# Designing a minibinder for ribosomal protein uL18

The target is large ribosomal subunit protein uL18.

Target sequence: MRRSSENKNSRRQIRHARVRARVSGTKEKPRLSVFRSLRNITVQLIDDTASKTLCQSGGKEVGKEKVENYSGKCAVAYLAGKKLAEKAKALGVTKAVFDRGGYQYHGRVAALAAGARDGGLEF

Starting minibinder: SEEEMEEEIEDLIEEIGELVKDDPDLAYMFKNFLKILAGVKSLKTKIRMLKIALENFKEILAQ

The two are predicted to dock like this:
């Protein structure tokens, strides 16, 4: 039973738009997928045609190095992005498609993207 | 030493080549990686990149 047709319809539309905006990755141009939790951030490069994760990185595998222009969780996210780009290069991968699923493009997500780009990954 | 690093590089290349030889997608990716590696000047950097590549390919094959 609907409480309000506008509220239920709006949520359904948002879910559908997110599904429809989903991109697909290949071994030449894999999908860069970000997962953010309260404490951690992880990122994967995914070949959707083979259903394989080509490489991944996260805050748990990077140190607490000083990063110019970033502090705290954003510095960790930047380093995770840069580490991902290093792993991508070691697979011969230089290009990616950014997966816009679920997260706003600011804060830790933007820092991660900046790190990946500074490491040489194009998206 | 430089000779030791060059030897390690050759050994890592051979190891990865054997690892991926029967998987056309991974062999293709390894070929592209070797093109990137050829542009790298530092032997220490080459070794680091090769170790990362070895772990990458092992993780993909384990899936």
């Amino acid at each position: 039973m609907r409480r309000s047709s506008e509220n239920k319809n709006s949520r359904r539309q948002i879910r559908h738009a997110r599904v429809r905006a989903r991109v697909s990755g290949t071994k030449e141009k894999p999908r860069l997928s970000v997962f953010r939790s309260l404490r951690n951030i992880t990122v994967q490069l995914i070949d959707d045609t083979a259903s394989k994760t080509l490489c991944q990185s996260g805050g748990k595998e990077v140190g607490k190095e000083k990063v110019e222009n970033y502090s705290g969780k954003c510095a960790v996210a930047y380093l995770a992005g840069k580490k991902l780009a290093e792993k991508a290069k070691a697979l011969g991968v230089t290009k990616a498609v950014f997966d816009r699923g679920g997260y706003q493009y600011h804060g830790r997500v933007a820092a991660l993207a900046a790190g990946a780009r500074d490491g040489g990954l194009e998206f | 030493s430089e000779e030791e690093m060059e030897e390690e590089i050759e050994d890592l290349i051979e190891e990865i080549g054997e690892l991926v030889k029967d998987d056309p997608d991974l062999a293709y990716m390894f070929k592209n990686f070797l093109k990137i590696l050829a542009g790298v000047k530092s032997l220490k950097t080459k070794i680091r990149m090769l170790k990362i590549a070895l772990e990458n390919f092992k993780e993909i094959l384990a899936q």

All structures here are predicted, and each mutation's effect on the interface is computed rather than measured.

## Ala53→Pro, Ile60→Val, Gln63→Ser

Q: What happens when the binder's third helix and tail take Ala53→Pro, Ile60→Val and Gln63→Ser?

A: Computed binding goes down sharply, and the mutant cannot be placed reliably. In the starting design, Ala53 rests on the target's Ala90, Ile60 touches its Leu54, and Gln63 hydrogen-bonds to its Thr53 backbone. Proline may disrupt the helix and the shorter side chains may lose reach, but these effects cannot be separated.

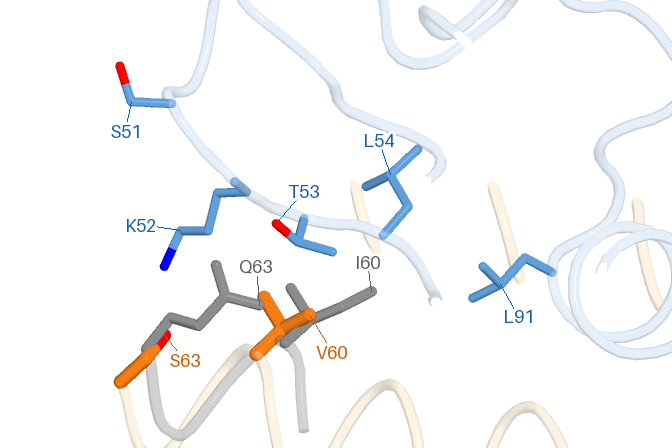
Gln63→Ser and Ile60→Val overlaid near Lys52, Thr53 and Leu54, with old side chains gray, new ones orange and target residues blue. Dashes in these pictures mark polar contacts in a single prediction; the discussion ignores those that don't recur across predictions.

## Phe33→Gly, Ile60→Lys, Gln63→Glu

Q: How does the starting design respond to Phe33→Gly, Ile60→Lys and Gln63→Glu?

A: Computed binding drops steeply, with no dependable pose. Glycine removes the second-helix ring that lies against the target's Ala90, lysine brings charge to its nonpolar Leu54, and glutamate lacks glutamine's side-chain hydrogen-bond donor. Any of these could contribute.

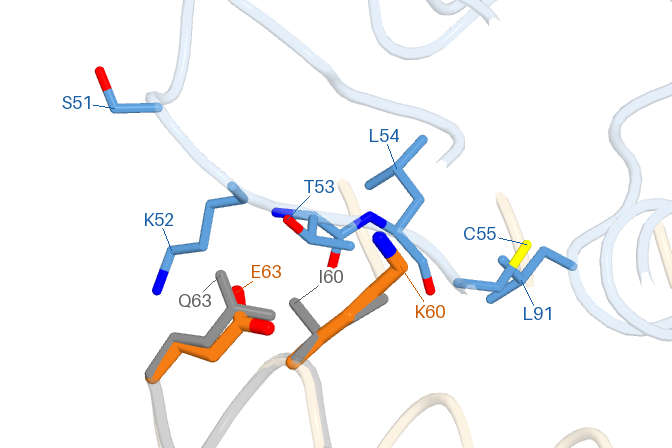
Ile60→Lys and Gln63→Glu overlaid near the target's Lys52, Thr53 and Leu54.

## Asp25→Asn, Met29→Arg, Asn56→Leu

Q: What do Asp25→Asn, Met29→Arg and Asn56→Leu do together?

A: Computed binding falls a long way, and the pose becomes uncertain. Originally, Asp25 forms a salt bridge with the target's Lys27, Met29 touches its Leu54 and Leu91, and Asn56 hydrogen-bonds to its Lys87 backbone. This mutant alone cannot show which change matters. The starting sequence remains the working design.

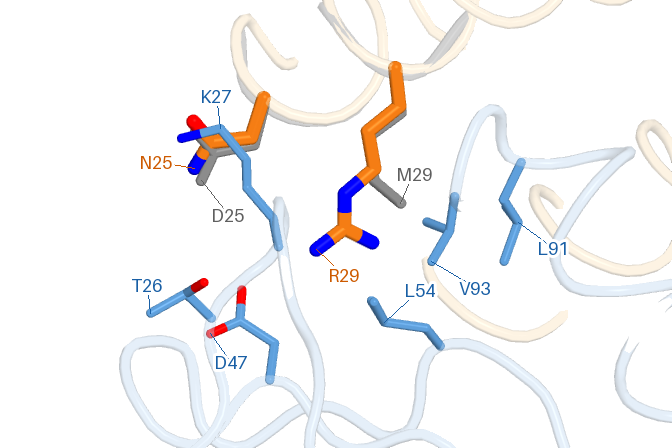
Met29→Arg and Asp25→Asn overlaid near the target's Lys27, Asp47, Leu54 and Leu91.

## Glu7→Gly, Met29→Arg, Ile52→Met

Q: How does the combination of Glu7→Gly, Met29→Arg and Ile52→Met fare?

A: Computed binding goes up, and this mutant becomes the working design. Arg29, in the second helix, trades methionine's nonpolar contacts for a salt bridge to the target's Asp47 and a hydrogen bond to its Lys27 backbone. Met52 lies against the target's Glu86, Lys87 and Ala90, as isoleucine did, and binder Ile60 gains contact with target Leu91. Position 7, in the first helix, has no lasting target contact either way. The new polar links are a plausible explanation, though no mutation is isolated.

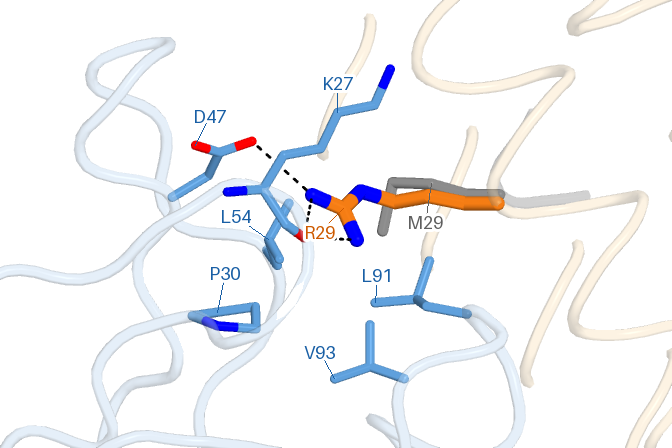
Met29→Arg among the target's Lys27, Asp47, Leu54 and Leu91.

## Tyr28→Leu

Q: What is the effect of Tyr28→Leu in the second helix?

A: Computed binding goes down heavily, leaving no trustworthy pose. Tyr28 lies along the target's Lys27 and Glu28 and hydrogen-bonds to the glutamate. Leucine has neither a flat ring nor a hydroxyl, so it probably suits this charged loop poorly.

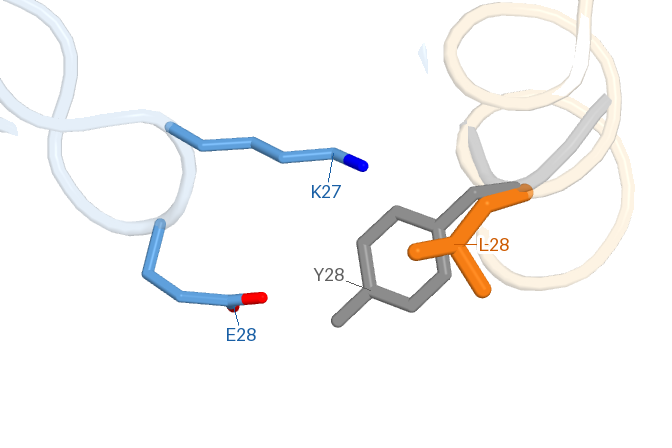
Tyr28→Leu overlaid beside the target's Lys27 and Glu28.

## Asp25→Asn

Q: What does Asp25→Asn do by itself?

A: It sends computed binding far down, and the binder's placement is unclear. Asparagine keeps roughly the shape of aspartate but cannot form the salt bridge with the target's Lys27, suggesting that the charge matters. This mutation could also account for the loss in the earlier triple mutant containing it.

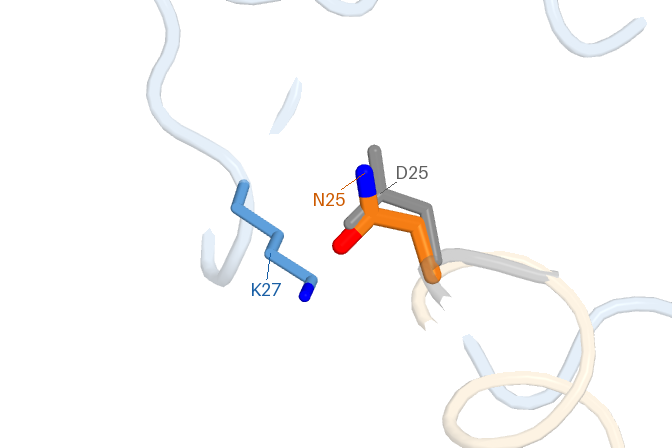
Asp25→Asn overlaid beside the target's Lys27.

## Gln63→Leu

Q: What follows from Gln63→Leu at the binder's C-terminus?

A: Computed binding goes down. Gln63 hydrogen-bonds to the backbone of Thr53 in a target strand, whereas leucine makes no lasting contact. Binder Asp23 gains a salt bridge with target Lys52, and Arg29 touches target Val93, but these apparently do not make up for the loosened tail.

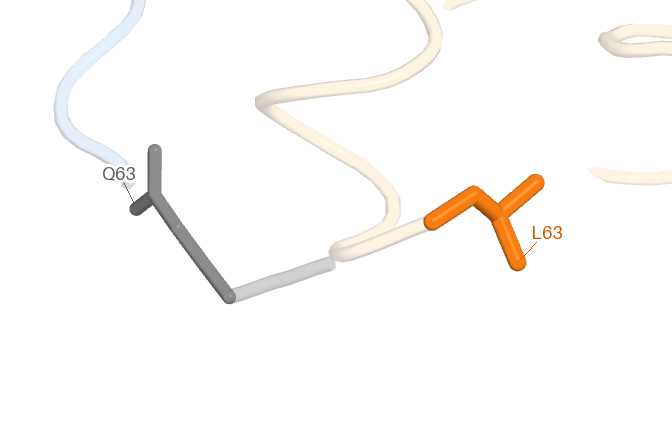
Gln63→Leu, with the old binder overlaid on the new pose and no target residue close enough to draw.

## Arg29→Trp

Q: How does Arg29→Trp change the picture?

A: Computed binding falls sharply, and the binder shifts on the target. Tryptophan keeps a hydrogen bond to the target's Lys27 backbone and presses against its Lys27 and Leu54, but the salt bridge to Asp47 is gone. The bulky ring seems a poor replacement for a flexible, charged side chain.

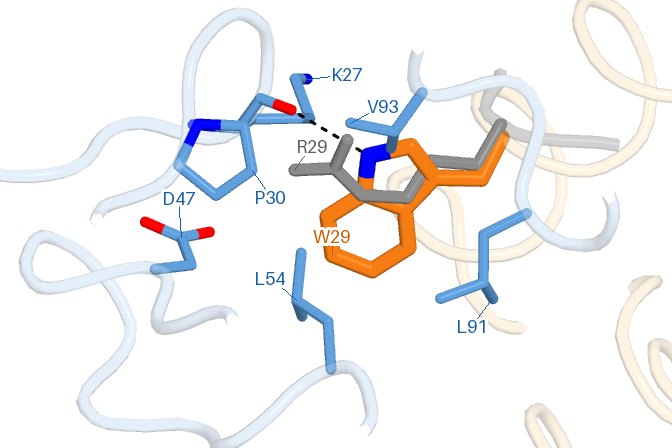
Arg29→Trp among the target's Lys27, Asp47 and Leu54.

## Tyr28→Gln, Ile36→Leu, Ala53→Thr

Q: What comes of Tyr28→Gln, Ile36→Leu and Ala53→Thr?

A: There is a large drop in computed binding, and no reliable complex emerges. The mutant removes the ring beside the target's Lys27, reshapes the side chain touching its Lys89, Gly92 and Thr94, and adds bulk against its Ala90. Losing tyrosine may be enough, as Tyr28→Leu suggests, but the other changes could contribute.

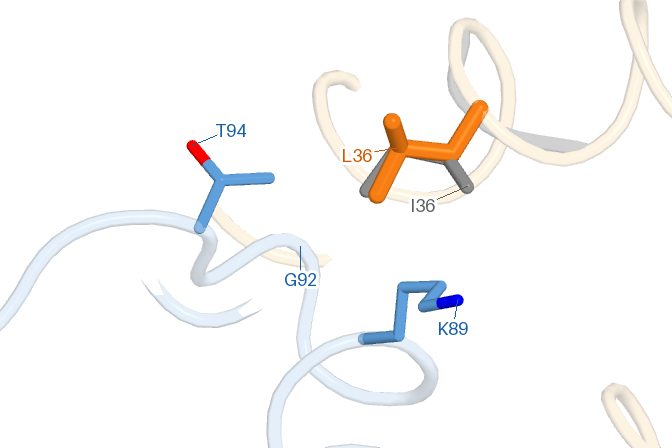
Ile36→Leu overlaid near the target's Lys89, Gly92 and Thr94.

## Asn56→Val

Q: What does Asn56→Val do in the third helix?

A: Computed binding declines. Valine touches the target's Lys87, Ala90 and Leu91 but gives up the hydrogen bond to the Lys87 backbone. Binder Arg29 gains contact with Leu91 while losing its salt bridge to target Asp47, and binder Met52 and Ile60 leave target Ala90 and Leu54, respectively. This short, branched side chain may unsettle the wider fit.

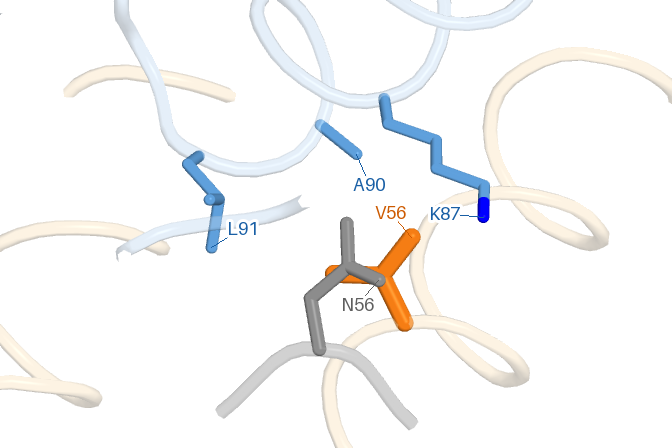
Asn56→Val beside the target's Lys87, Ala90 and Leu91.

## Ile36→Gln

Q: How does the working design take Ile36→Gln?

A: Computed binding goes down steeply, with the pose left in doubt. Ile36, in the second helix, sits against the target's Lys89, Gly92 and Thr94, where a helix ends in a loop. Flexible, polar glutamine probably covers this surface less well than compact, nonpolar isoleucine.

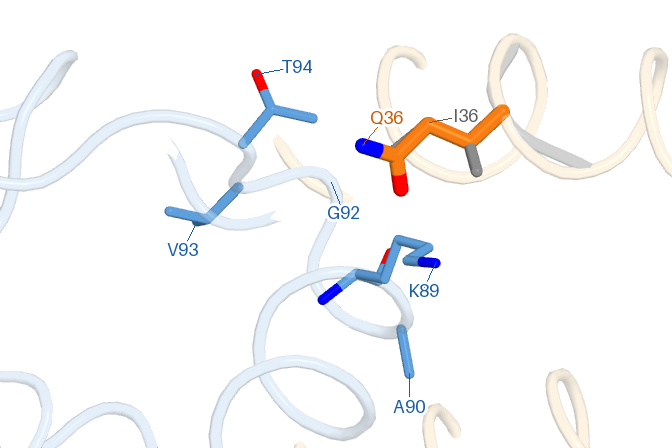
Ile36→Gln overlaid near the target's Lys89, Gly92 and Thr94.

## Asn56→Ile, Phe57→Tyr, Ile60→Phe

Q: What results from Asn56→Ile, Phe57→Tyr and Ile60→Phe along the third helix?

A: Computed binding goes down, although all three positions still touch the target's Leu91. Ile56 lacks the hydrogen bond to its Lys87, Tyr57 adds one to its Ala90 backbone, and Phe60 extends to its Lys52. Binder Arg29 swaps target Asp47 for the Leu91 backbone, while Met52 loses target Ala90 and Gln63 its bond to target Thr53. These losses may outweigh the gains, but no single mutation can be blamed.

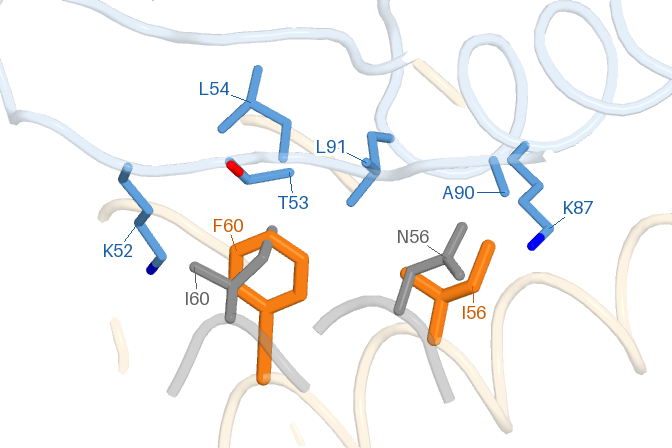
Ile60→Phe and Asn56→Ile near the target's Lys52, Leu54, Lys87 and Leu91.

## Arg29→Gln

Q: What happens with Arg29→Gln?

A: Computed binding drops a long way, and the binder has no well-defined position. Glutamine can donate hydrogen bonds, but it is shorter than arginine and uncharged. It probably cannot link the target's Lys27 backbone and Asp47 as arginine does.

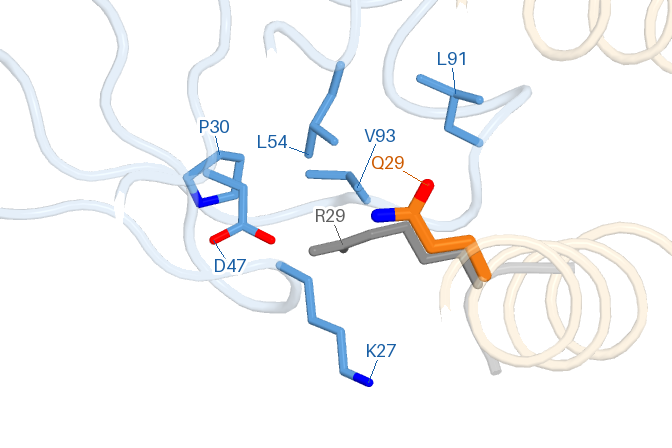
Arg29→Gln near the target's Lys27 and Asp47.

## Lys51→Met

Q: What is the effect of Lys51→Met in the third helix?

A: Computed binding falls heavily, and the predicted pose is unreliable. Lys51 has no persistent contact with the target, so the contacts do not explain this result.

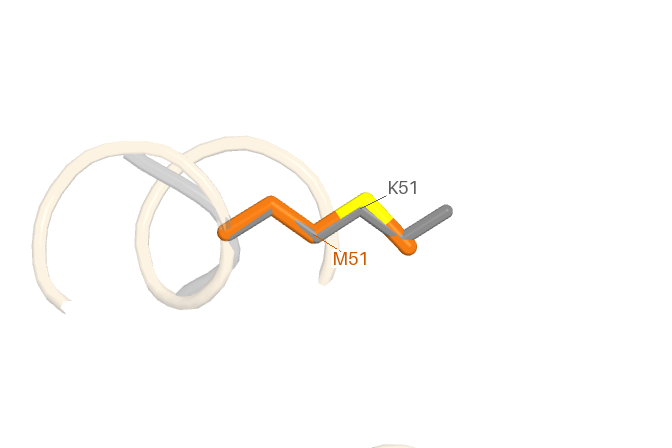
Lys51→Met overlaid on the earlier pose, with no target residue close enough to draw.

## Asp25→Gln

Q: How does Asp25→Gln fare?

A: Computed binding goes down sharply, without a credible pose. Glutamine is longer than asparagine but equally unable to form a salt bridge with the target's Lys27. The two results together point to a need for negative charge here.

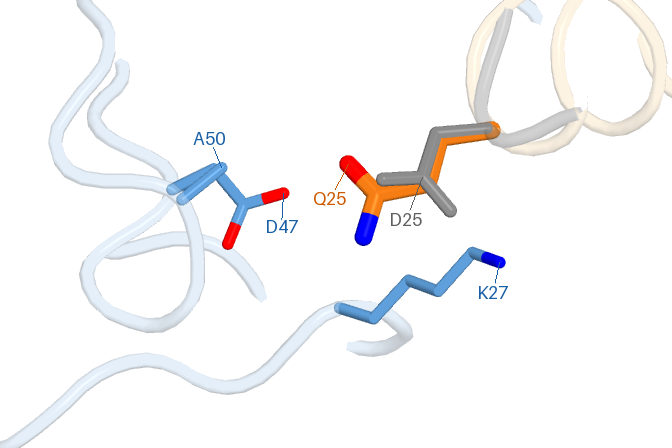
Asp25→Gln overlaid near the target's Lys27, Asp47 and Ala50.

## Arg29→Phe, Ala53→Glu, Asn56→Glu

Q: What do Arg29→Phe, Ala53→Glu and Asn56→Glu bring?

A: They bring a steep fall in computed binding and an unresolved pose. Phenylalanine cannot pair with the target's Asp47, and the glutamates put charge where Ala53 and Asn56 meet its nonpolar Ala90 and Leu91. Each change is a plausible contributor.

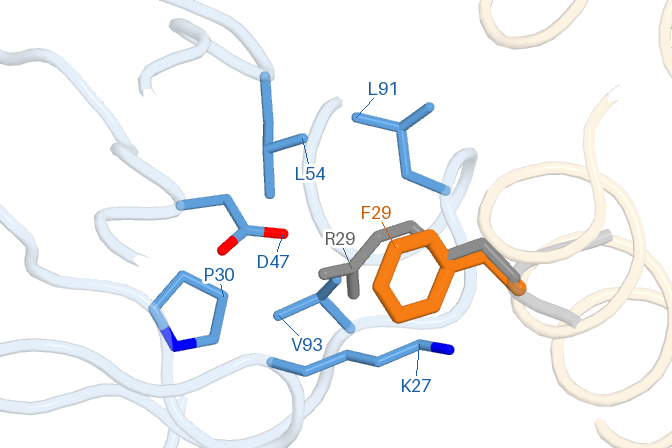
Arg29→Phe overlaid near the target's Lys27, Asp47 and Leu54.

## Asn56→Leu

Q: What does Asn56→Leu do by itself?

A: Computed binding goes up sharply, and the mutant becomes the working design. Leucine gives up the hydrogen bond to the target's Lys87 backbone and nestles against Lys87 and Leu91, while binder Arg29 keeps its salt bridge to target Asp47. Valine and isoleucine branch closer to the backbone, so leucine's shape and greater ease in a helix may explain the difference. The earlier mutant containing both Leu56 and Arg29 was probably held back by Asp25→Asn.

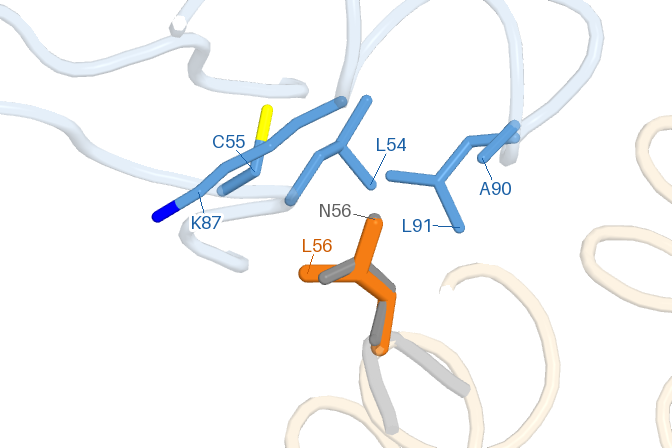
Asn56→Leu among the target's Leu54, Lys87, Ala90 and Leu91.

## The best design

The best design carries Glu7→Gly, Met29→Arg, Ile52→Met and Asn56→Leu. Its computed binding is far above that of the start, and its interface is predicted with confidence.

Final sequence: SEEEMEGEIEDLIEEIGELVKDDPDLAYRFKNFLKILAGVKSLKTKIRMLKMALELFKEILAQ

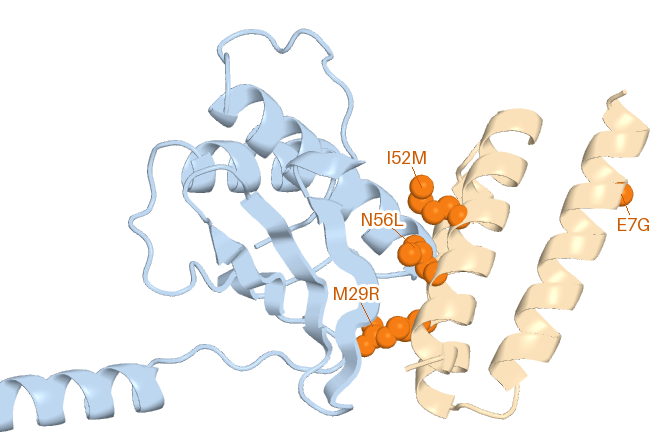
The final complex, with the target pale blue, the binder pale orange and side chains that differ from the start as orange spheres.

## What uL18 wants from a binder

Around the target's Lys27 loop and Asp47, the predictions favor matched charges: aspartate at binder position 25 and arginine at 29, with tyrosine alongside at 28. Asp25 is preferred to the neutral amides even though it sits near the like-charged Asp47.

Along the target's helix from Glu86 to Leu91 and the loop that follows, they favor mostly nonpolar cover from binder Phe33, Ile36, Met49, Met52, Ala53, Leu56, Phe57 and Ile60. Single mutations support isoleucine over glutamine at 36, and leucine over asparagine or valine at 56; the other positions are less well tested. At the tail, they favor Gln63, bonded to the target's Thr53 backbone.

The predictions argue against neutralizing Asp25 or Arg29, replacing Tyr28 or Gln63 with leucine, and gaining local contacts at the expense of the Asp47 salt bridge. They also favor keeping binder Lys51, although it makes no lasting contact with the target.